# Designing a nanobody against a TadG-like domain

How does a protein grip a surface that offers little to hold? The site considered here, on a putative Flp pilus-assembly TadG-like N-terminal domain-containing protein from an unclassified Arthrobacter, is a helical stretch and neighboring loops, made largely of small or aliphatic residues with a few polar ones. A binder must fit this low relief without burying polar groups that lack partners.

Target: MLVVTVVLAVSSVYIGHKKLLSVADGAALAAADTYSIDVDSGGTTTPLPSLQDARVEESASGYLVATGAAARFDQLTVDPATGTADGRTARVVLTAVVRPPIVNFLVPDGIPIVVQADARAQLVR

Starting nanobody: QVQLVESGGGLVQAGGSLRLSCAASGSSSSSFPIGWYRQAPGKQRELVAAIIGAGSTYYADSVKGRFTLSRDNAKNTVYLQMNSLKPEDTAVYYCNVVFRPDYWGQGTQVTVSS

Structure prediction before any mutation:
């Protein structure tokens, strides 16, 4: 009984984490596509993609809505760490709660999971 | 920090309609991701509908085709038009920032009688 319960709980958390990470990867890629291009006014340097924190967060949230992620995860949250530190890498940090059916009475608030995915903005060659 | 105030709930017969309002104040923006959640007694809070940016909308399968979100940027308000209401739509309805709720207000009660 207890061993089966532990195996089911660990498996549920592992599966939930992988599914959430897959969503975060998609959101980061979508956010990286929201770059703007730094225009060299003299035309003497190669343009570089540029990202903004607010655009990354908005794009990630839109991806979550468009893919229906809110229905697939409990307490799905876009963490405030979502954004870009360097203006070139989109970072999406998502949190959610996993509630394995058998252990839910032991852990009524569920088991929190956190994932991070990065995607670098690039001009496609 | 965005302050959100729900209103418009009430008692309505099955098949009827209600319009809920979510008024935003503070440092609000027309692109703020706003959604409606509901919580029936004994059930977990669920996202019912959301509007993000200029055009992305989401509706839960249980309400698709019956509920419509709209945004009035001049009033900084999001409306949830609920048509063809069913008794199973009875719940407390909350509006909040989608995917980053800081806290929940009191909500607005919607009761659909048969």

Every structure and outcome below is computed, and nothing has been measured. Residues are numbered sequentially along each chain, without an antibody numbering scheme. Each trial mutates the parent, meaning the best design so far. The first parent is the starting nanobody, which the calculation cannot place reliably on the target.

## Trial 1: T57N + F99Y

T57N + F99Y is predicted to be deleterious. It puts an amide in CDR2 and adds a hydroxyl to an aromatic ring in CDR3. Neither design has a dependable binding mode, so contacts cannot explain the loss.

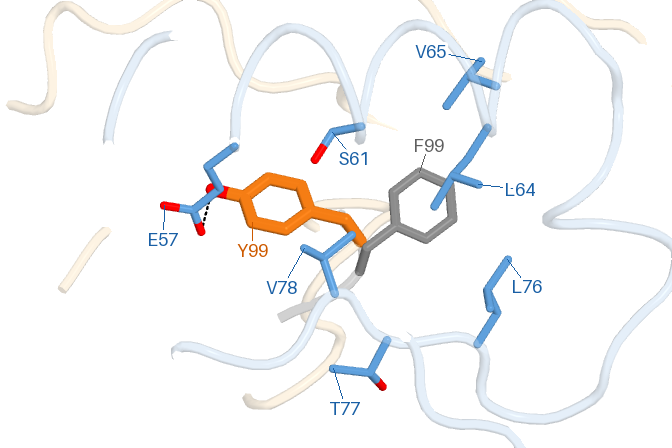
F99Y near target Ser61, Leu64, Val65 and Val78, with the old side chain gray, the new one orange and target residues blue. These views use one predicted model apiece and draw its polar contacts as dashes; some don't hold up in repeat predictions, and the text doesn't count them.

## Trial 2: R100Y

The calculation disfavors R100Y. An aromatic ring replaces a flexible positive side chain in CDR3, but the placement remains too uncertain to say why this hurts.

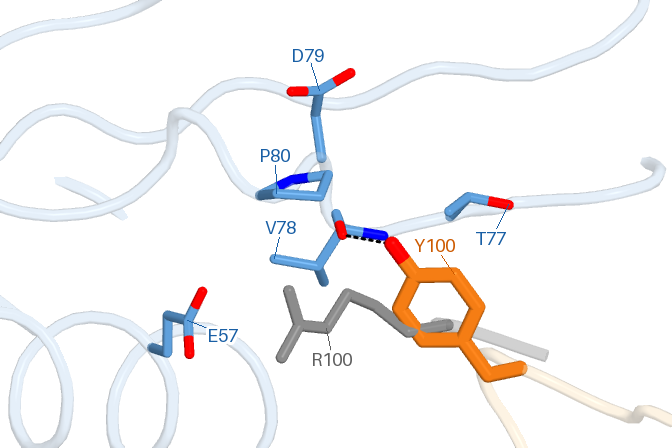
R100Y near target Glu57, Val78 and Pro80.

## Trial 3: F32T

F32T is predicted to be neutral. Exchanging this CDR1 ring for a small polar side chain leaves the docking unresolved, and the parent stays.

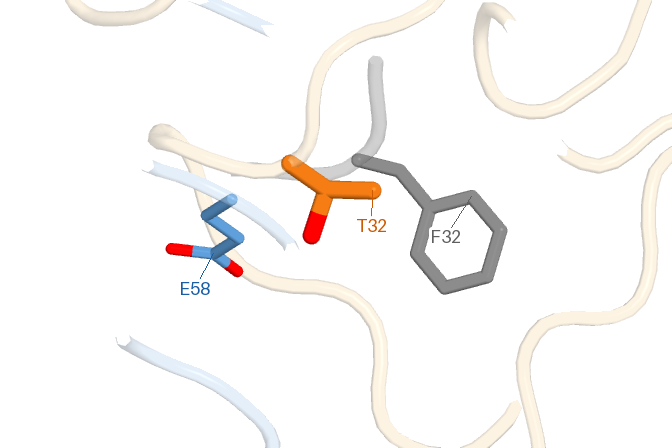
F32T near target Glu58.

## Trial 4: F99Y

With F99Y alone, predicted affinity is lower. The added hydroxyl is thus unfavorable even without T57N, though there are still no trustworthy contacts to interpret.

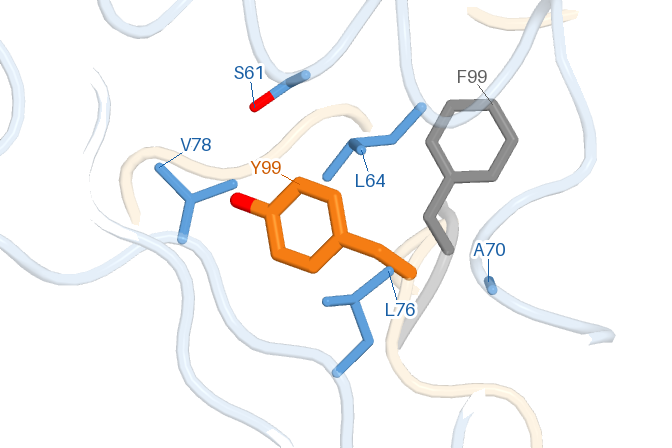
F99Y near target Leu64, Leu76 and Val78, with the old binder laid onto the new pose.

## Trial 5: F99N + R100T

F99N + R100T gives a poorer predicted binder. CDR3 trades a ring and a charge for smaller polar groups. No settled binding mode emerges, and the two effects cannot be separated.

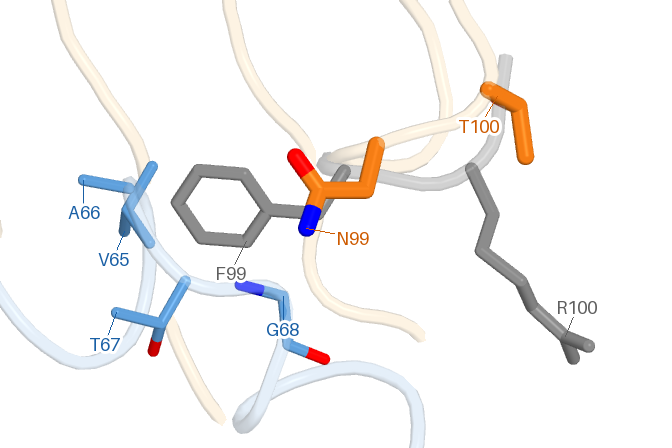
F99N + R100T with target Val65 to Gly68, with the old binder laid onto the new pose.

## Trial 6: P33S

P33S is predicted to be beneficial and becomes the parent. The nanobody now has a definable position on the target, although its new Ser33 in CDR1 makes no consistent contact. The gain may be indirect: removing proline frees the backbone and restores an amide hydrogen, which could let the loop settle differently.

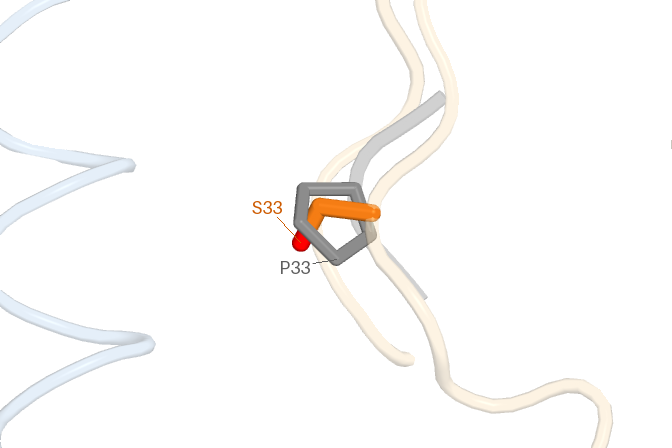
P33S, with no target residue close enough to be drawn.

## Trial 7: I52K + R100V

With I52K + R100V, the modelled interaction gets much weaker. In the parent, CDR2 Ile52 rests against target Ser61, Gly62 and Val65. Binder Arg100 lies along target Glu57, Val78 and Pro80, forming a salt bridge with the glutamate. The mutant loses its defined placement. Either putting a charge against a largely nonpolar patch or removing the salt bridge could be responsible.

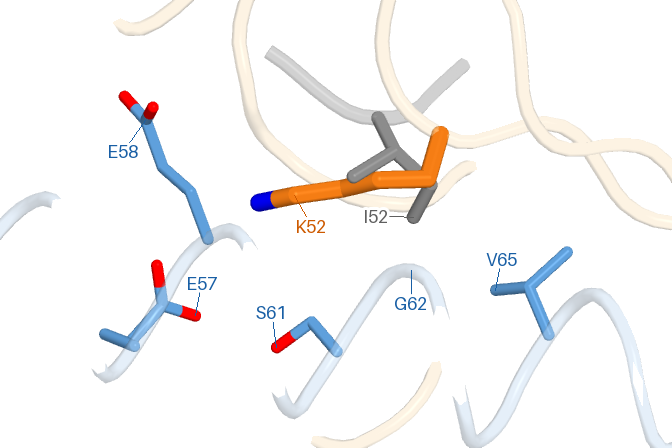
I52K near target Ser61, Gly62 and Val65.

## Trial 8: S28R + I52A

The calculation favors S28R + I52A, and both mutations are carried forward. In CDR1, Ser28 had no regular partner, whereas Arg28 forms a salt bridge with target Glu58, though it also approaches the like charge of target Arg55. Binder Ala52 keeps only the Val65 contact of the former isoleucine.

Elsewhere, binder Phe32, Ala50 and Ser56 meet target Glu58, Val65 and Ala66, respectively, while binder Tyr58 leaves Val65. A smaller residue at 52 may let CDR2 sit closer, but neither mutation can be credited alone.

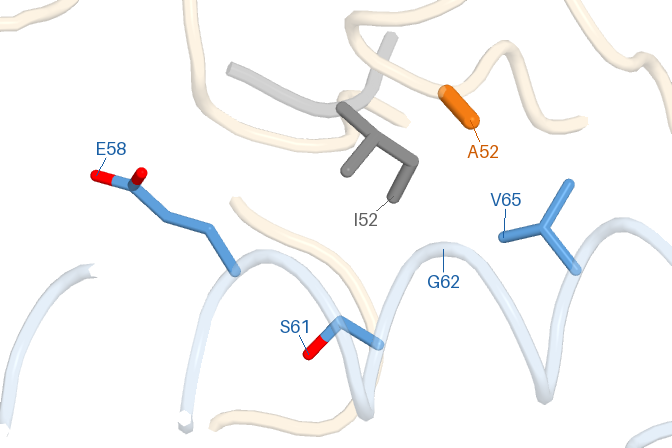
I52A near target Ser61, Gly62 and Val65.

## Trial 9: F99M

F99M is predicted to be strongly deleterious. The parent's Phe99 nestles among target Ser61, Leu64, Ala70, Leu76, Thr77 and Val78, and its backbone hydrogen-bonds to that of Val78. With methionine, no reliable binding mode survives. Hydrophobicity alone seems insufficient, perhaps because a flexible chain cannot fill the space as a flat ring does.

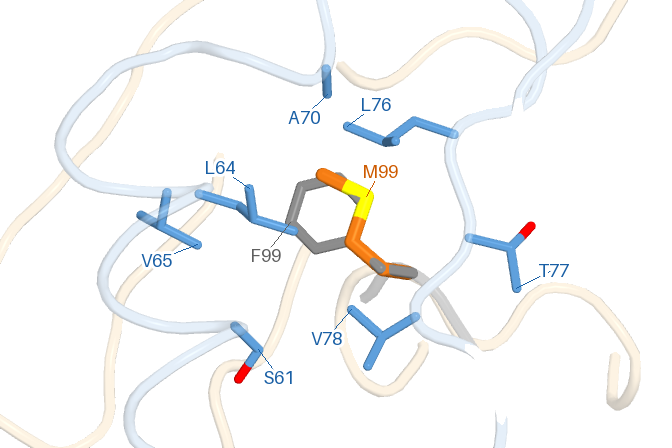
F99M near target Leu64, Ala70, Leu76 and Val78.

## Trial 10: V98I

Predicted affinity is lower with V98I. In CDR3, Val98 grazes target Ser61, while isoleucine grazes Val65 instead. The contacts of binder Arg28 and Phe32 with target Glu58 disappear, as does the approach to Arg55. The extra carbon apparently disturbs the fit while adding little packing.

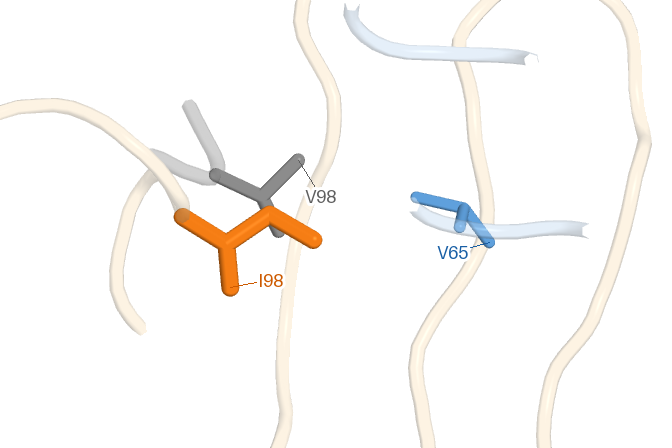
V98I near target Val65.

## Trial 11: S33G

S33G leaves predicted affinity about the same, and the parent is kept. Binder Ser33 by now brushes target Glu58, Ser61, Gly62 and Val65, whereas glycine has no lasting contact. Target Val65 gains binder Val98 and loses Ala50, and the Arg28 charge interactions vanish. Neither the serine side chain nor that salt bridge appears essential.

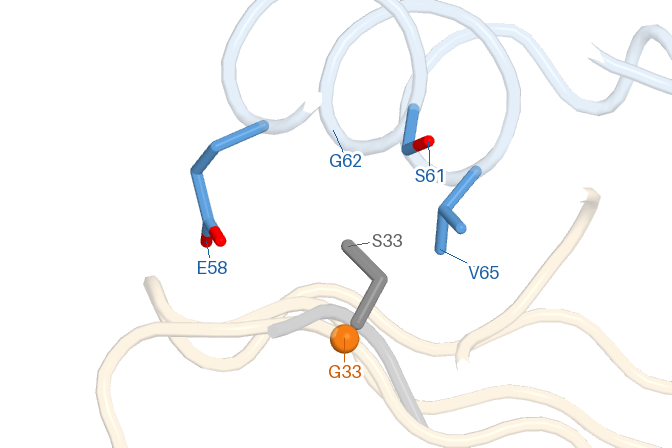
S33G near target Glu58, Ser61, Gly62 and Val65.

## Trial 12: A52Y

A52Y makes a much poorer predicted binder. The methyl group of Ala52 sits against target Val65, and with tyrosine the nanobody can no longer be placed reliably. There is probably too little room beside the helix for a ring.

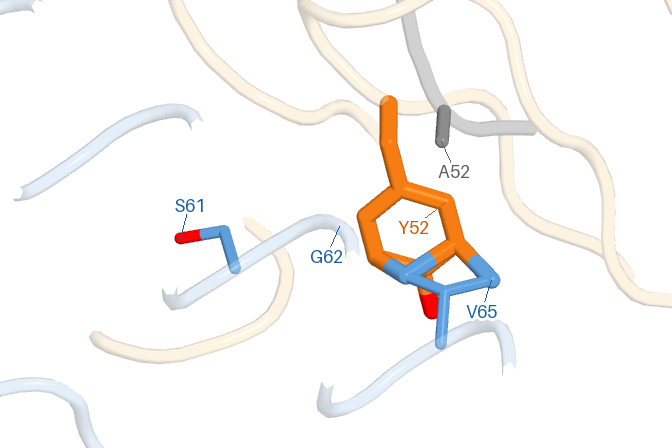
A52Y near target Ser61, Gly62 and Val65.

## Trial 13: R28S + F99I

The calculation strongly disfavors R28S + F99I. The mutations remove the arginine that pairs with target Glu58 and the ring lodged by target Leu64, Leu76 and Val78, and the docking becomes uncertain. Trials 9 and 11 make the ring the likelier cause, but this pair does not isolate it.

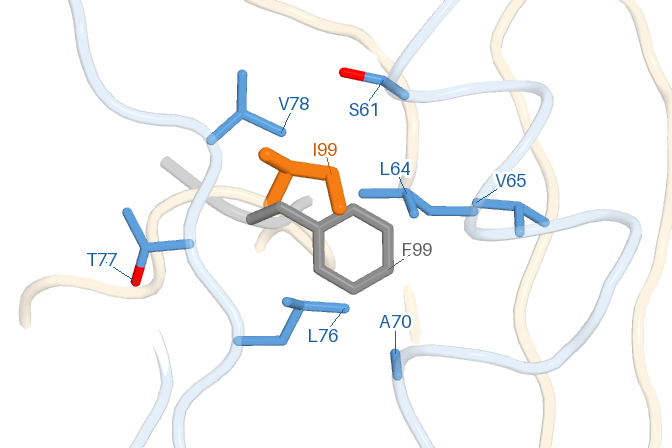
F99I near target Leu64, Ala70, Leu76 and Val78.

## Trial 14: S56L

The modelled interaction gets weaker with S56L. In CDR2, Ser56 fits against target Ala66, while leucine only skims Val65 and Ala66. Binder Tyr58 regains Val65, without making up the loss. A larger nonpolar group seems to fit this spot less snugly.

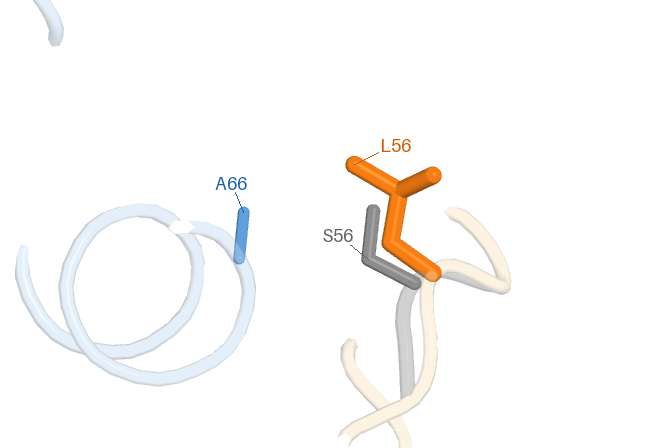
S56L near target Ala66.

## Trial 15: S33N

S33N yields a better predicted binder and becomes the parent. Where serine touched the helix only lightly, Asn33 hydrogen-bonds to target Ser61, plausibly because its amide reaches farther. Binder Leu47 gains contact with target Ala70 and Ala71, and binder Ser56 hydrogen-bonds to the backbone of target Gly62. The gain comes even though binder Arg28 and Phe32 leave target Glu58, with Arg28 also moving away from Arg55.

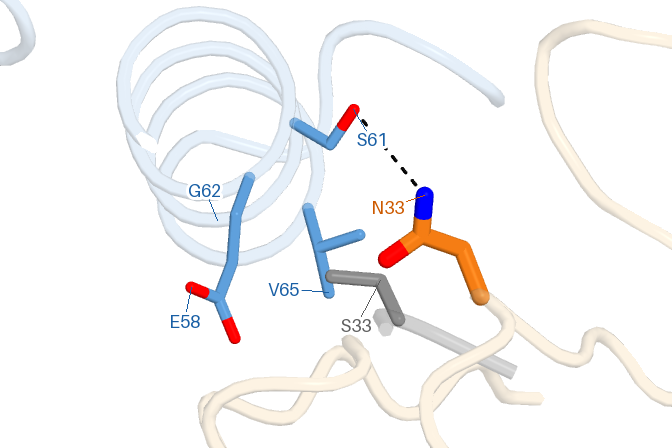
S33N near target Glu58, Ser61, Gly62 and Val65.

## Trial 16: F99H

F99H is predicted to be deleterious. Histidine preserves the backbone hydrogen bond to target Val78, but of the broad packing made by Phe99, only the contact with target Leu64 remains. Binder Asn33 and Ala50 gain helix contacts, while the new ones of Leu47 and Ser56 go. A smaller, more polar ring appears to suit this nonpolar hollow poorly.

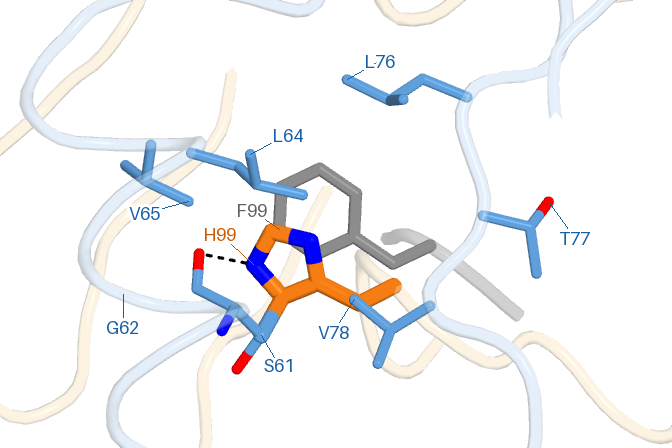
F99H near target Leu64, Val65, Leu76 and Val78.

## Trial 17: A52V

Predicted affinity is far lower with A52V. Valine adds target Gly62 to the existing Val65 contact. Binder Gln44 gains a hydrogen bond to target Arg99, and binder Arg100 meets target Glu57 and Pro80. However, binder Leu47 loses target Ala71, Tyr58 loses Gly68, and Ser56 loses its bond to Gly62. The branched side chain may push CDR2 off the helix, so added contacts need not mean a better fit.

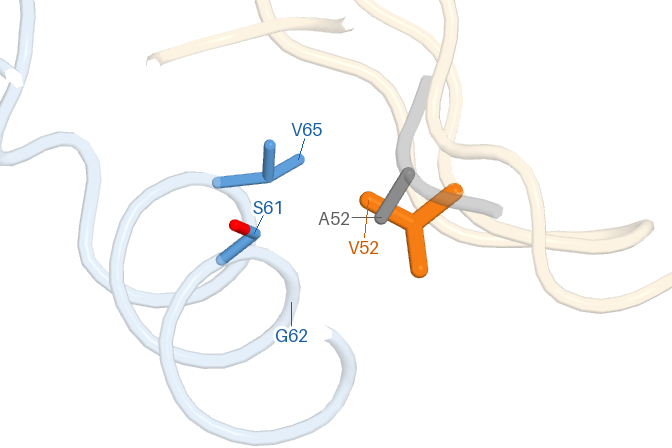
A52V near target Ser61, Gly62 and Val65.

## Trial 18: P101R

P101R is favored by the calculation and is retained. At this CDR3 position, proline and arginine alike only graze target Thr77, but the nanobody shifts. Binder Asn33 gains a hydrogen bond to the backbone of target Glu58, framework Gln44 bonds to target Arg99, and binder Ala50 meets Val65. The Leu47 contacts and the Ser56 hydrogen bond are lost. Local contacts do not explain the gain, which may come from freeing the loop backbone.

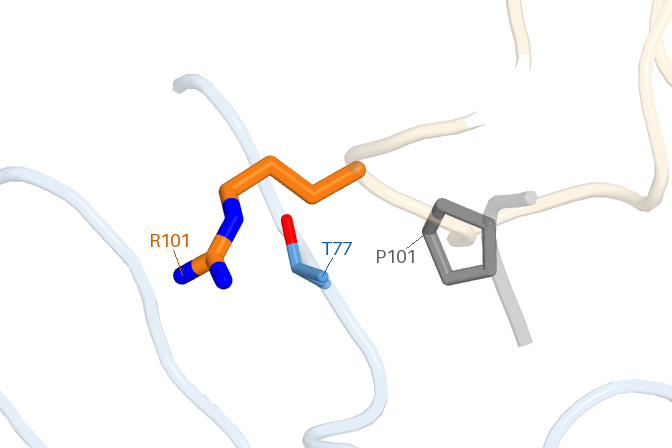
P101R near target Thr77, with the old binder laid onto the new pose.

## What the target asks of a binder

The best design carries S28R + P33N + I52A + P101R. It is a far better predicted binder than the start, although its modelled interface is only moderately certain.

Final nanobody: QVQLVESGGGLVQAGGSLRLSCAASGSRSSSFNIGWYRQAPGKQRELVAAIAGAGSTYYADSVKGRFTLSRDNAKNTVYLQMNSLKPEDTAVYYCNVVFRRDYWGQGTQVTVSS

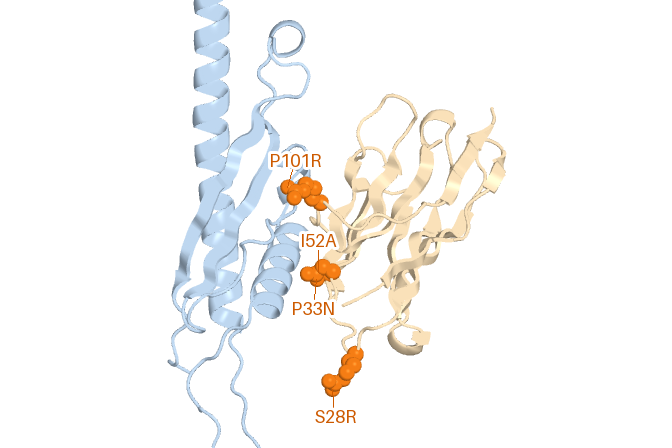
The final complex, with the target pale blue, the binder pale orange and side chains that differ from the start as orange spheres.

The predictions favor phenylalanine at binder position 99, set among target Ser61, Leu64, Val65, Ala70, Leu76, Thr77 and Val78, with a backbone hydrogen bond to Val78. Around it they favor compact side chains: binder Ala50, Ala52 and Val98 against target Val65, and binder Ser56 against Ala66. Binder Tyr58 covers target Gly68, Ala70 and Ala71, though it was never varied.

Polar groups complete the modelled interface. Binder Asn33 hydrogen-bonds to target Ser61 and the Glu58 backbone, and binder Gln44, also untested, bonds to target Gln75 and Arg99. The Arg28 salt bridge appears dispensable.

The predictions argue against proline at binder positions 33 and 101, added bulk at 52, 56 and 98, and polar or aliphatic replacements for Phe99. Overall, they favor a well-seated phenyl ring, small neighbors that let the nanobody lie close to the helix, and amides that reach its polar groups.